# Side-chain edits in a nanobody designed against a PaaI family thioesterase

The target is a PaaI family thioesterase with the sequence: MTTDRRADVVRAVFDLPLHRSLGLRPVADGDPSAGVELPVSEGTVNPSAVLHGGLVPLLLDVTCFLRLLEDLPEGSHAVTVSTSSSIIAAAREGDVVRCTAQVDRLGRTHAFLSAEVRVGDKVVATGQVVKAVVPG

The starting nanobody, numbered sequentially along the chain, is: QVQLVESGGGLVQAGGSLRLSCAASGFTFSAYSMGWYRQAPGKQRELVAAILASGSANYADFVEGRFTISRGNAKNTVYLQMNSLSVEDTAVYYCATMIIDFYRGIHDYWGQGTQVTVSS

This is the structural model for those sequences.
């Protein structure tokens, strides 16, 4: 709760209890639109010791929200309409996955984004997110 | 239903102290930052202090070390201890929070306010 509402929103995203418990953090401090990272650890793996596939939609959703926030007018934001993803490769315990996104189209009422989850150069997952724009 | 209810305002002599409380309900209190704002007659509402979910606090420059924000997560309550009060601190004090939901949006919630009046 400061005079910089956008900074407050970004801080709140990373302070949400689930996100904190997962170890979610920005790739670059001060630039949340550059992506997020998540450790693959005992709290984020499935029984095969690979990144739990259910966390992929979460990564896409958060990453796209933050990426789009930089392109929207101050005081506005966007809500999720749909997400889709394809899991391409495993990320194993000990890895740190990074999720990045790009805006494919920003329309008046909807935005379309694509995203990738990677460990280094290895693509672990890809996805698309549609957001509805909520004016400020 | 999110509700924020302030209490602890009143009349106090300059140099005195007051402790404001804000009881919160209808959301997971420990997960969100809380803020105190004030509005004097004819002026815009301004931030006084904020406390993060982590417990870290920040203050407006005019506080000058006189106020302390704290939170009691077990009681779902945020506090503002105000010391060394001056006439310029006279205002209605509001607590507030911002709740983020990726599917339903970002929502601000405000209490009804509590009057603080500092007499010279």
């Amino acid at each position: 709760m400061t005079t910089d509402r956008r900074a407050d929103v970004v801080r709140a995203v990373f302070d949400l209890p689930l996100h904190r418990s997962l170890g979610l953090r920005p790739v670059a401090d001060g630039d949340p639109s550059a992506g997020v990272e998540l450790p693959v650890s005992e709290g984020t793996v499935n029984p095969s010791a690979v990144l739990h596939g259910g966390l992929v939609p979460l990564l896409l959703d958060v990453t796209c929200f933050l990426r789009l926030l930089e392109d929207l007018p101050e005081g506005s934001h966007a809500v999720t309409v749909s997400t889709s993803s394809s899991i391409i490769a495993a990320a194993r315990e000990g890895d740190v996955v990074r999720c990045t996104a790009q805006v494919d189209r920003l329309g008046r009422t909807h935005a379309f984004l694509s995203a990738e989850v990677r460990v280094g150069d290895k693509v672990v997952a890809t996805g698309q997110v549609v957001k509805a724009v909520v004016p400020g | 239903q999110v509700q924020l209810v302030e209490s602890g305002g009143g009349l106090v002599q300059a140099g005195g102290s007051l402790r404001l409380s804000c009881a919160a309900s209808g959301f997971t209190f420990s997960a969100y930052s809380m803020g105190w704002y004030r509005q004097a007659p004819g002026k815009q509402r301004e931030l006084v202090a904020a406390i993060l979910a982590s417990g870290s606090a920040n203050y407006a420059d005019f506080v000058e070390g006189r106020f302390t924000i704290s939170r009691g997560n077990a009681k779902n309550t945020v506090y503002l201890q105000m010391n060394s009060l001056s006439v310029e601190d006279t205002a209605v004090y509001y607590c507030a929070t911002m709740i983020i939901d990726f599917y339903r949006g970002i929502h601000d919630y405000w209490g009804q306010g509590t009057q603080v009046t500092v007499s010279s």

All structures and outcomes described here are computed predictions, and none rests on a binding measurement.

## 1. M98V

The CDR3 edit M98V ranks far lower than the starting design, which remains the baseline. Binder M98 lies against the helical target residues D8 and V9, whereas the valine variant cannot be placed reliably on the target. Valine is hydrophobic too, but it is short and branched, and may lack the reach to cover this surface.

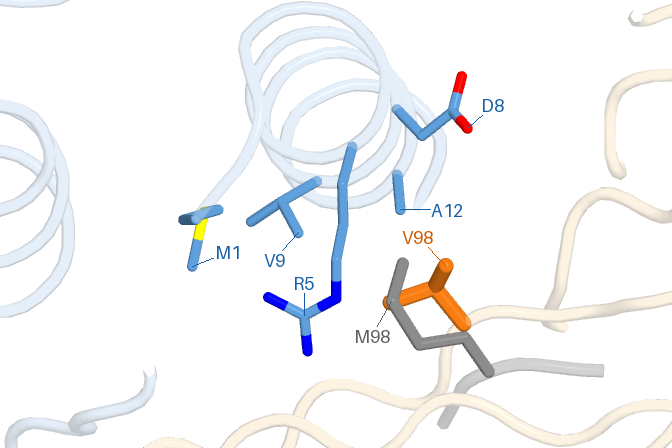
M98V with target M1, R5, D8, V9 and A12, showing the old side chain in gray, the new one in orange and target residues in blue. Only one of the repeated predictions is pictured each time, with dashes for its possible hydrogen bonds; only those that persist from model to model count as bonds in the text.

## 2. F102Q

F102Q, also in CDR3, is predicted to destabilize the complex severely and is discarded. Binder F102 sits among target V13, H19, D61, V62 and F65, and its backbone hydrogen-bonds to that of target T80. Glutamine leaves the binding geometry uncertain, probably because a polar amide is a poor substitute for a ring surrounded by valines and another phenylalanine.

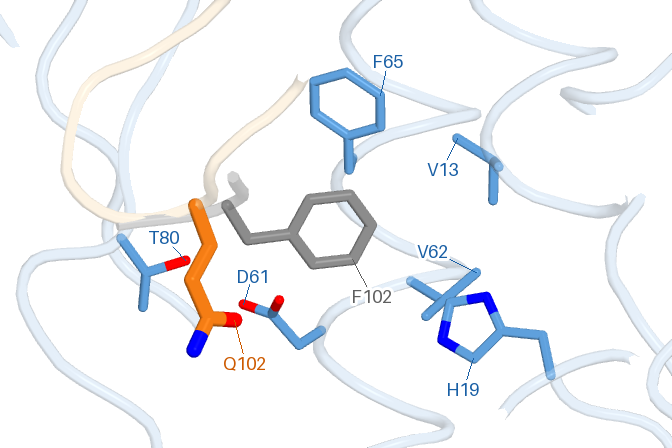
F102Q among target V13, H19, D61, V62, F65 and T80.

## 3. F102H

With F102H, the design is far inferior by the score, and the baseline stands. Histidine offers a flat ring to the site lined by target V13, V62 and F65, yet no dependable arrangement of the complex emerges. Aromaticity alone appears insufficient when the ring is smaller and more polar than that of phenylalanine.

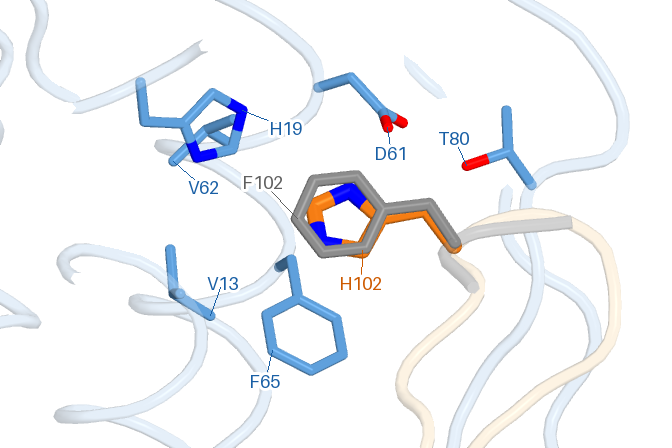
F102H with target V13, H19, D61, V62, F65 and T80.

## 4. M98H

M98H ranks far below the baseline and is dropped. Methionine's packing against target D8 and V9 gives way to a complex of doubtful geometry. Histidine is larger than valine but rigid and polar, so the two results together suggest a need for a flexible, nonpolar chain.

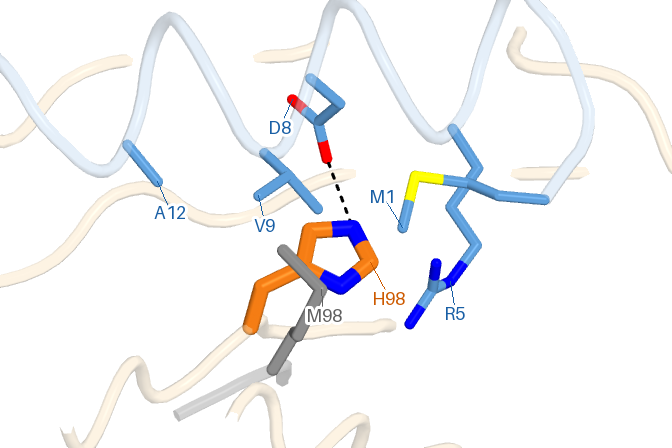
M98H beside target M1, R5, D8, V9 and A12.

## 5. I100V

The CDR3 edit I100V ranks higher and becomes the baseline. Isoleucine contacts target V9 and A12, while valine, one carbon smaller, contacts V9 and F65. Elsewhere, binder S54 in CDR2 comes to rest against target R20. Trimming the side chain while preserving its hydrophobic, branched character may let the nanobody settle differently against the helices.

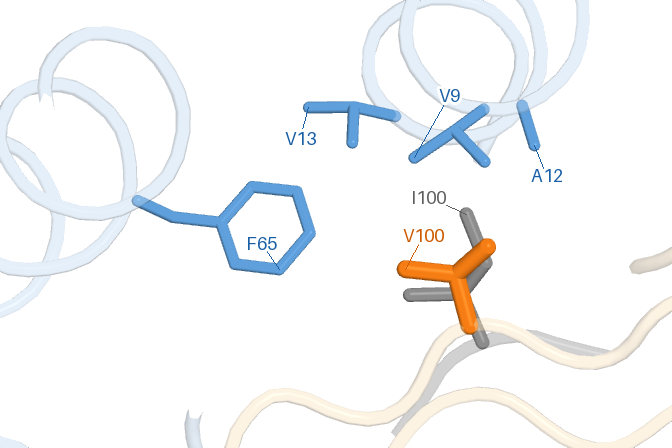
I100V with target V9, A12, V13 and F65.

## 6. S33A

S33A, in CDR1, is predicted to stabilize the complex and is carried forward with I100V. Serine has no persistent target contact, and alanine only grazes target D15, but binder V100 now also meets target A12. So light a direct contact hardly explains the gain. Removing the hydroxyl may instead help the neighboring loops to seat.

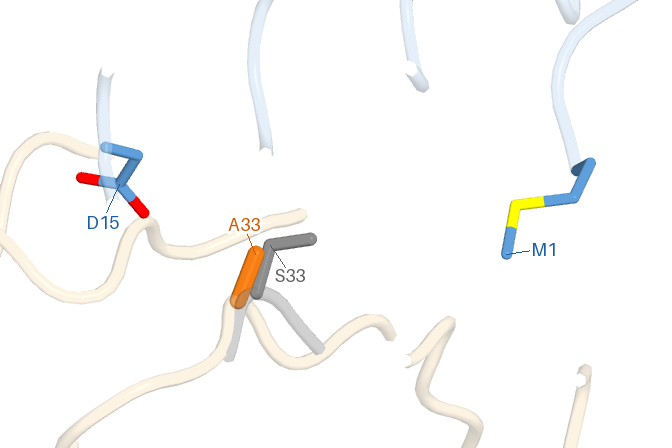
S33A near target M1 and D15.

## 7. D108N

D108N makes the design far inferior by the score, so aspartate stays. This CDR3 residue forms a salt bridge with target R5, and with asparagine the nanobody has no well-defined position. Because the edit nearly preserves shape while removing the negative charge, loss of the ion pair is the likeliest cause.

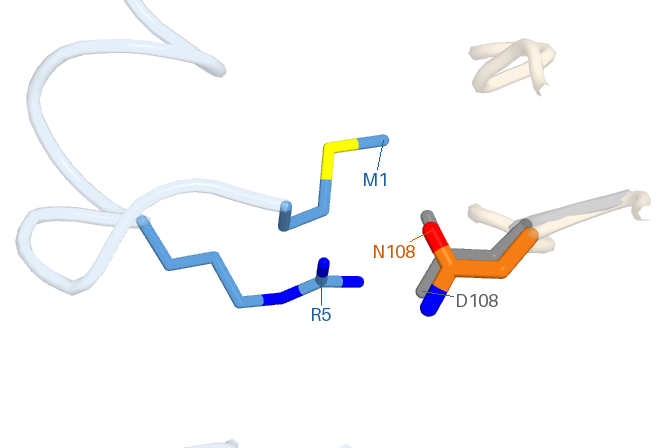
D108N, laid onto the earlier design's pose, with target M1 and R5.

## 8. Y103R

A large predicted destabilization of the complex follows Y103R, which is not kept. Binder Y103, in CDR3, hydrogen-bonds to target D61 and leans on target T80. Arginine could in principle pair with that aspartate, but the variant yields no trustworthy docking. Tyrosine's rigid ring and polar tip may supply a geometry that opposite charge cannot replace.

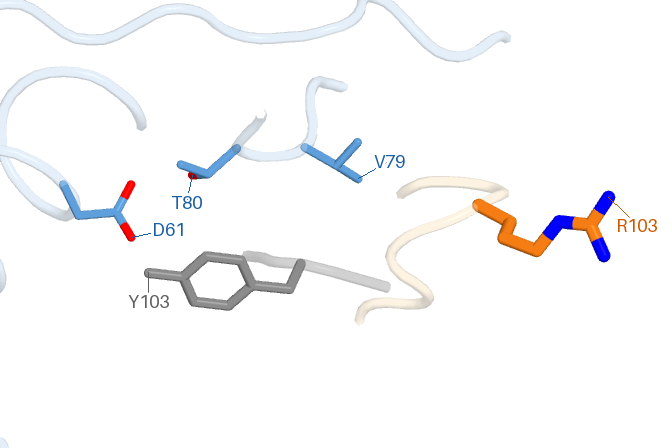
Y103R, superimposed on the earlier design's pose, with target D61, V79 and T80.

## 9. H107P

H107P ranks far lower, leaving the baseline unchanged. Binder H107 makes no consistent contact with the target, so lost contacts do not explain why the proline variant's placement is unresolved. Proline restricts the backbone and removes its amide hydrogen, which could distort CDR3 between the contacting residues I106 and D108.

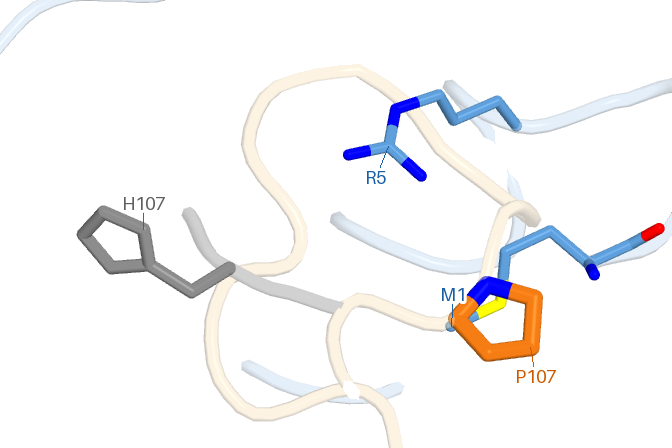
H107P, overlaid on the earlier design's pose, with target M1 and R5.

## 10. I106L

By the score, I106L is far inferior and is set aside. In the baseline, I106 of CDR3 touches target V9 and H77, and its backbone hydrogen-bonds to H77, a strand residue. The leucine variant has no reliable bound orientation. As the two side chains are isomers, the position seems sensitive to where the chain branches, through either packing or backbone preference.

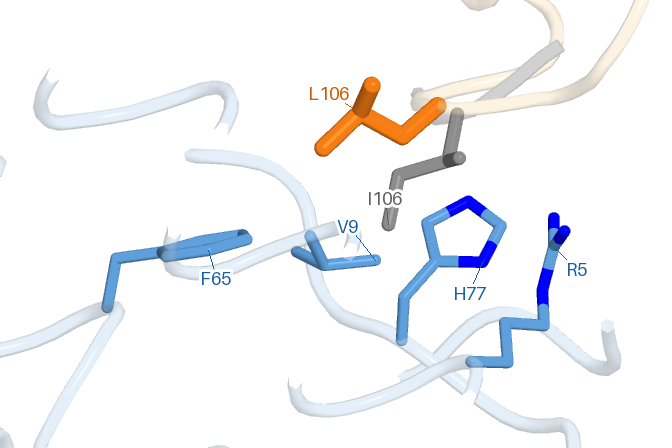
I106L, laid onto the earlier design's pose, with target R5, V9, F65 and H77.

## 11. F102R

F102R is predicted to destabilize the complex greatly, and phenylalanine is retained. Binder F102 at this stage contacts target V13, D61, V62 and F65 and keeps its backbone bond to T80. With arginine, the prediction settles on no convincing complex. Any attraction to target D61 is presumably outweighed by the cost of putting a charge among nonpolar side chains.

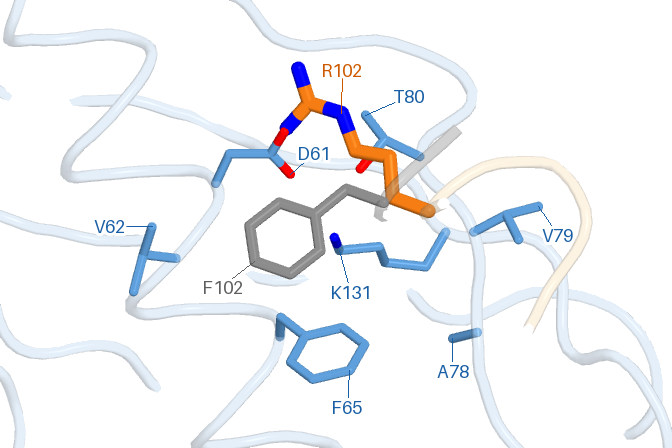
F102R, superimposed on the earlier design's pose, with target D61, V62, F65, A78, V79, T80 and K131.

## 12. D101P

The CDR3 edit D101P ranks far below the baseline and is discarded. Aspartate only brushes target V79, yet proline leaves the whole binding mode in doubt. That marginal contact explains little. More plausibly, proline disturbs the loop shape that presents binder F102 and Y103 to the target.

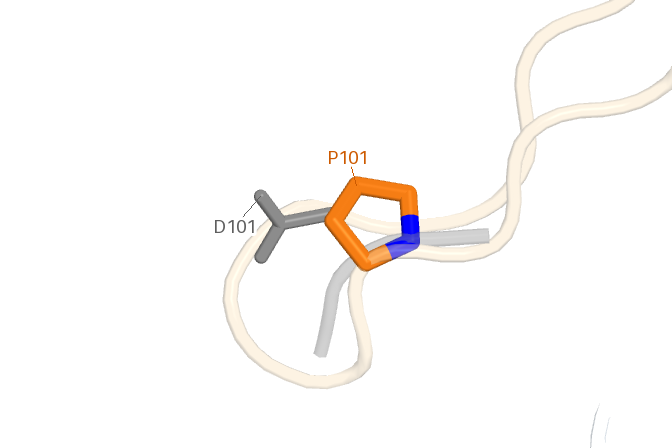
D101P, with no target residue close enough to be drawn.

## 13. M98Q

M98Q is far inferior by the score, so methionine remains. Glutamine approaches methionine in length and flexibility, but the packing on target D8 and V9 is replaced by an uncertain placement. Read alongside valine and histidine, this suggests that the position needs reach and nonpolar character together.

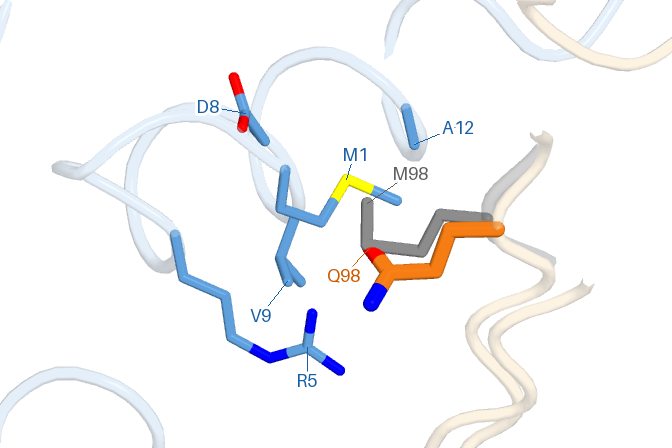
M98Q, overlaid on the earlier design's pose, with target M1, R5, D8, V9 and A12.

## 14. S54R

S54R, in CDR2, ranks lower and is not adopted. Binder S54 lies against target R20 and hydrogen-bonds through its backbone to target D15. Arginine still touches R20 and forms a salt bridge with D15, but it brings its positive charge close to that of R20. The backbone bonds to D15 from binder positions 53 and 54 also disappear. Repulsion and lost hydrogen bonding appear to cost more than the salt bridge returns.

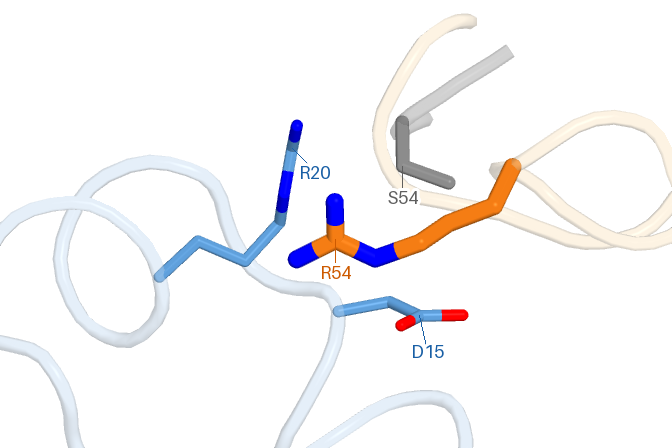
S54R with target D15 and R20.

## 15. Y32N

The CDR1 edit Y32N is superior by the score and joins I100V and S33A in the baseline. Although binder Y32 touches target L16 in the starting design, it has no lasting contact by this stage, and neither does asparagine. Framework residue L47 of the binder gains a contact with target M1. The local contacts do not explain the improvement, which may reflect a shift in how the nanobody sits.

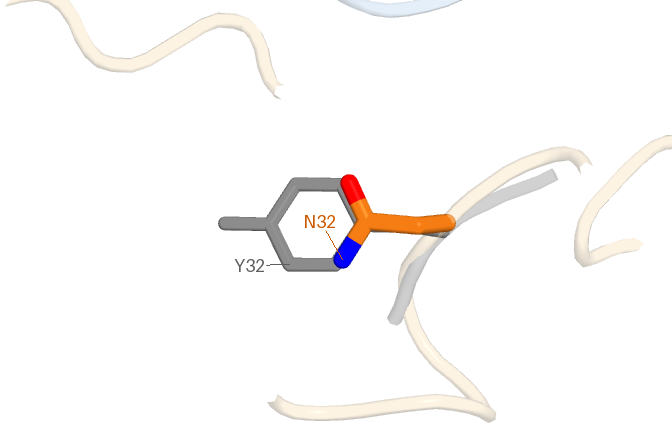
Y32N, with no target residue near enough to be shown.

## 16. F102L

F102L ranks far lower, and the baseline keeps phenylalanine. Leucine maintains contact with target D61, V62 and F65 and a backbone hydrogen bond to T80, but no longer reaches V13. Binder V100 picks up target F65, evidently without compensating. Unlike glutamine, histidine and arginine, leucine supports a defined complex, suggesting that hydrophobicity helps but that filling the site takes the larger phenyl ring.

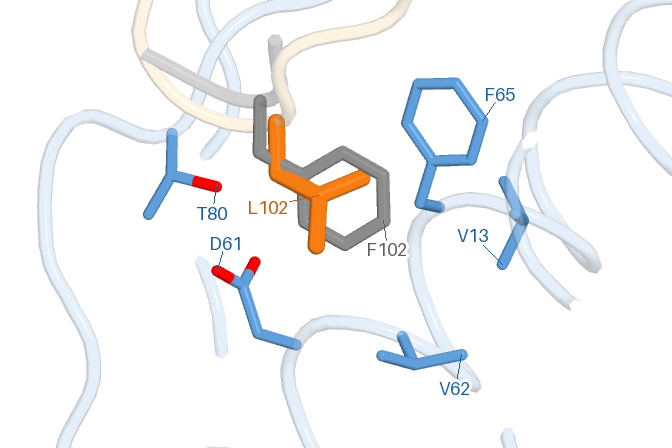
F102L among target V13, D61, V62, F65 and T80.

## 17. N58F

With N58F in CDR2, the ranking is essentially unchanged, and the edit is not carried forward. Asparagine makes only glancing contact with target M1 and T2, and phenylalanine holds no regular contact at all. The added hydrophobic surface apparently finds no partner on the target's N-terminal loop.

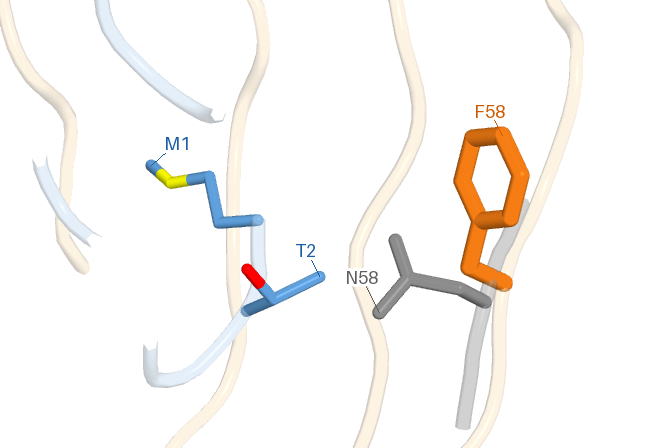
N58F near target M1 and T2.

## The best design and the target's preferences

The best design combines Y32N, S33A and I100V, ranks far higher than the start, and has a confidently predicted interface.

Its sequence is: QVQLVESGGGLVQAGGSLRLSCAASGFTFSANAMGWYRQAPGKQRELVAAILASGSANYADFVEGRFTISRGNAKNTVYLQMNSLSVEDTAVYYCATMIVDFYRGIHDYWGQGTQVTVSS

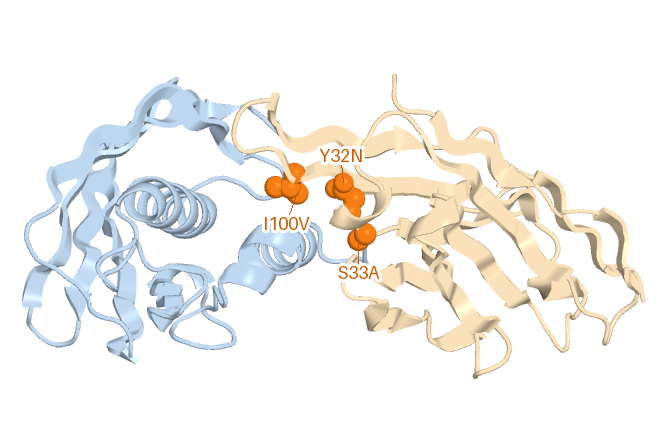
The whole final complex, with the target in pale blue, the binder in pale orange and the side chains changed by Y32N, S33A and I100V as orange spheres.

The predictions favor an interface carried by CDR3, which spans the target's helices and the strand bearing H77 and T80. Binder position 102 calls for a large nonpolar ring against target V13, V62 and F65. Around target V9, the preferred binder side chains are hydrophobic and specific in shape: a long, flexible methionine at 98, a compact valine at 100 and a β-branched isoleucine at 106. Polar contacts complete the patch, with tyrosine at 103 hydrogen-bonding to target D61 and a negative charge at 108 pairing with target R5.

Outside CDR3, the predictions favor alanine at binder position 33, asparagine over tyrosine at 32, and serine over arginine at 54, where the backbones of binder A53 and S54 bond to target D15. The modelled interface also places binder A31 on target P17, binder L52 on target D15, and binder Y37, L47 and A50 around target M1, although no trial tests those side chains.

The edits to avoid, on these predictions, are polar or smaller replacements at binder positions 98 and 102, altered branching at 106, loss of the charge at 108, and arginine at 54 or 103 despite the acidic target residues nearby. Proline is likewise disfavored at 101 and 107, where residues with little target contact may still shape the loop that carries the interface.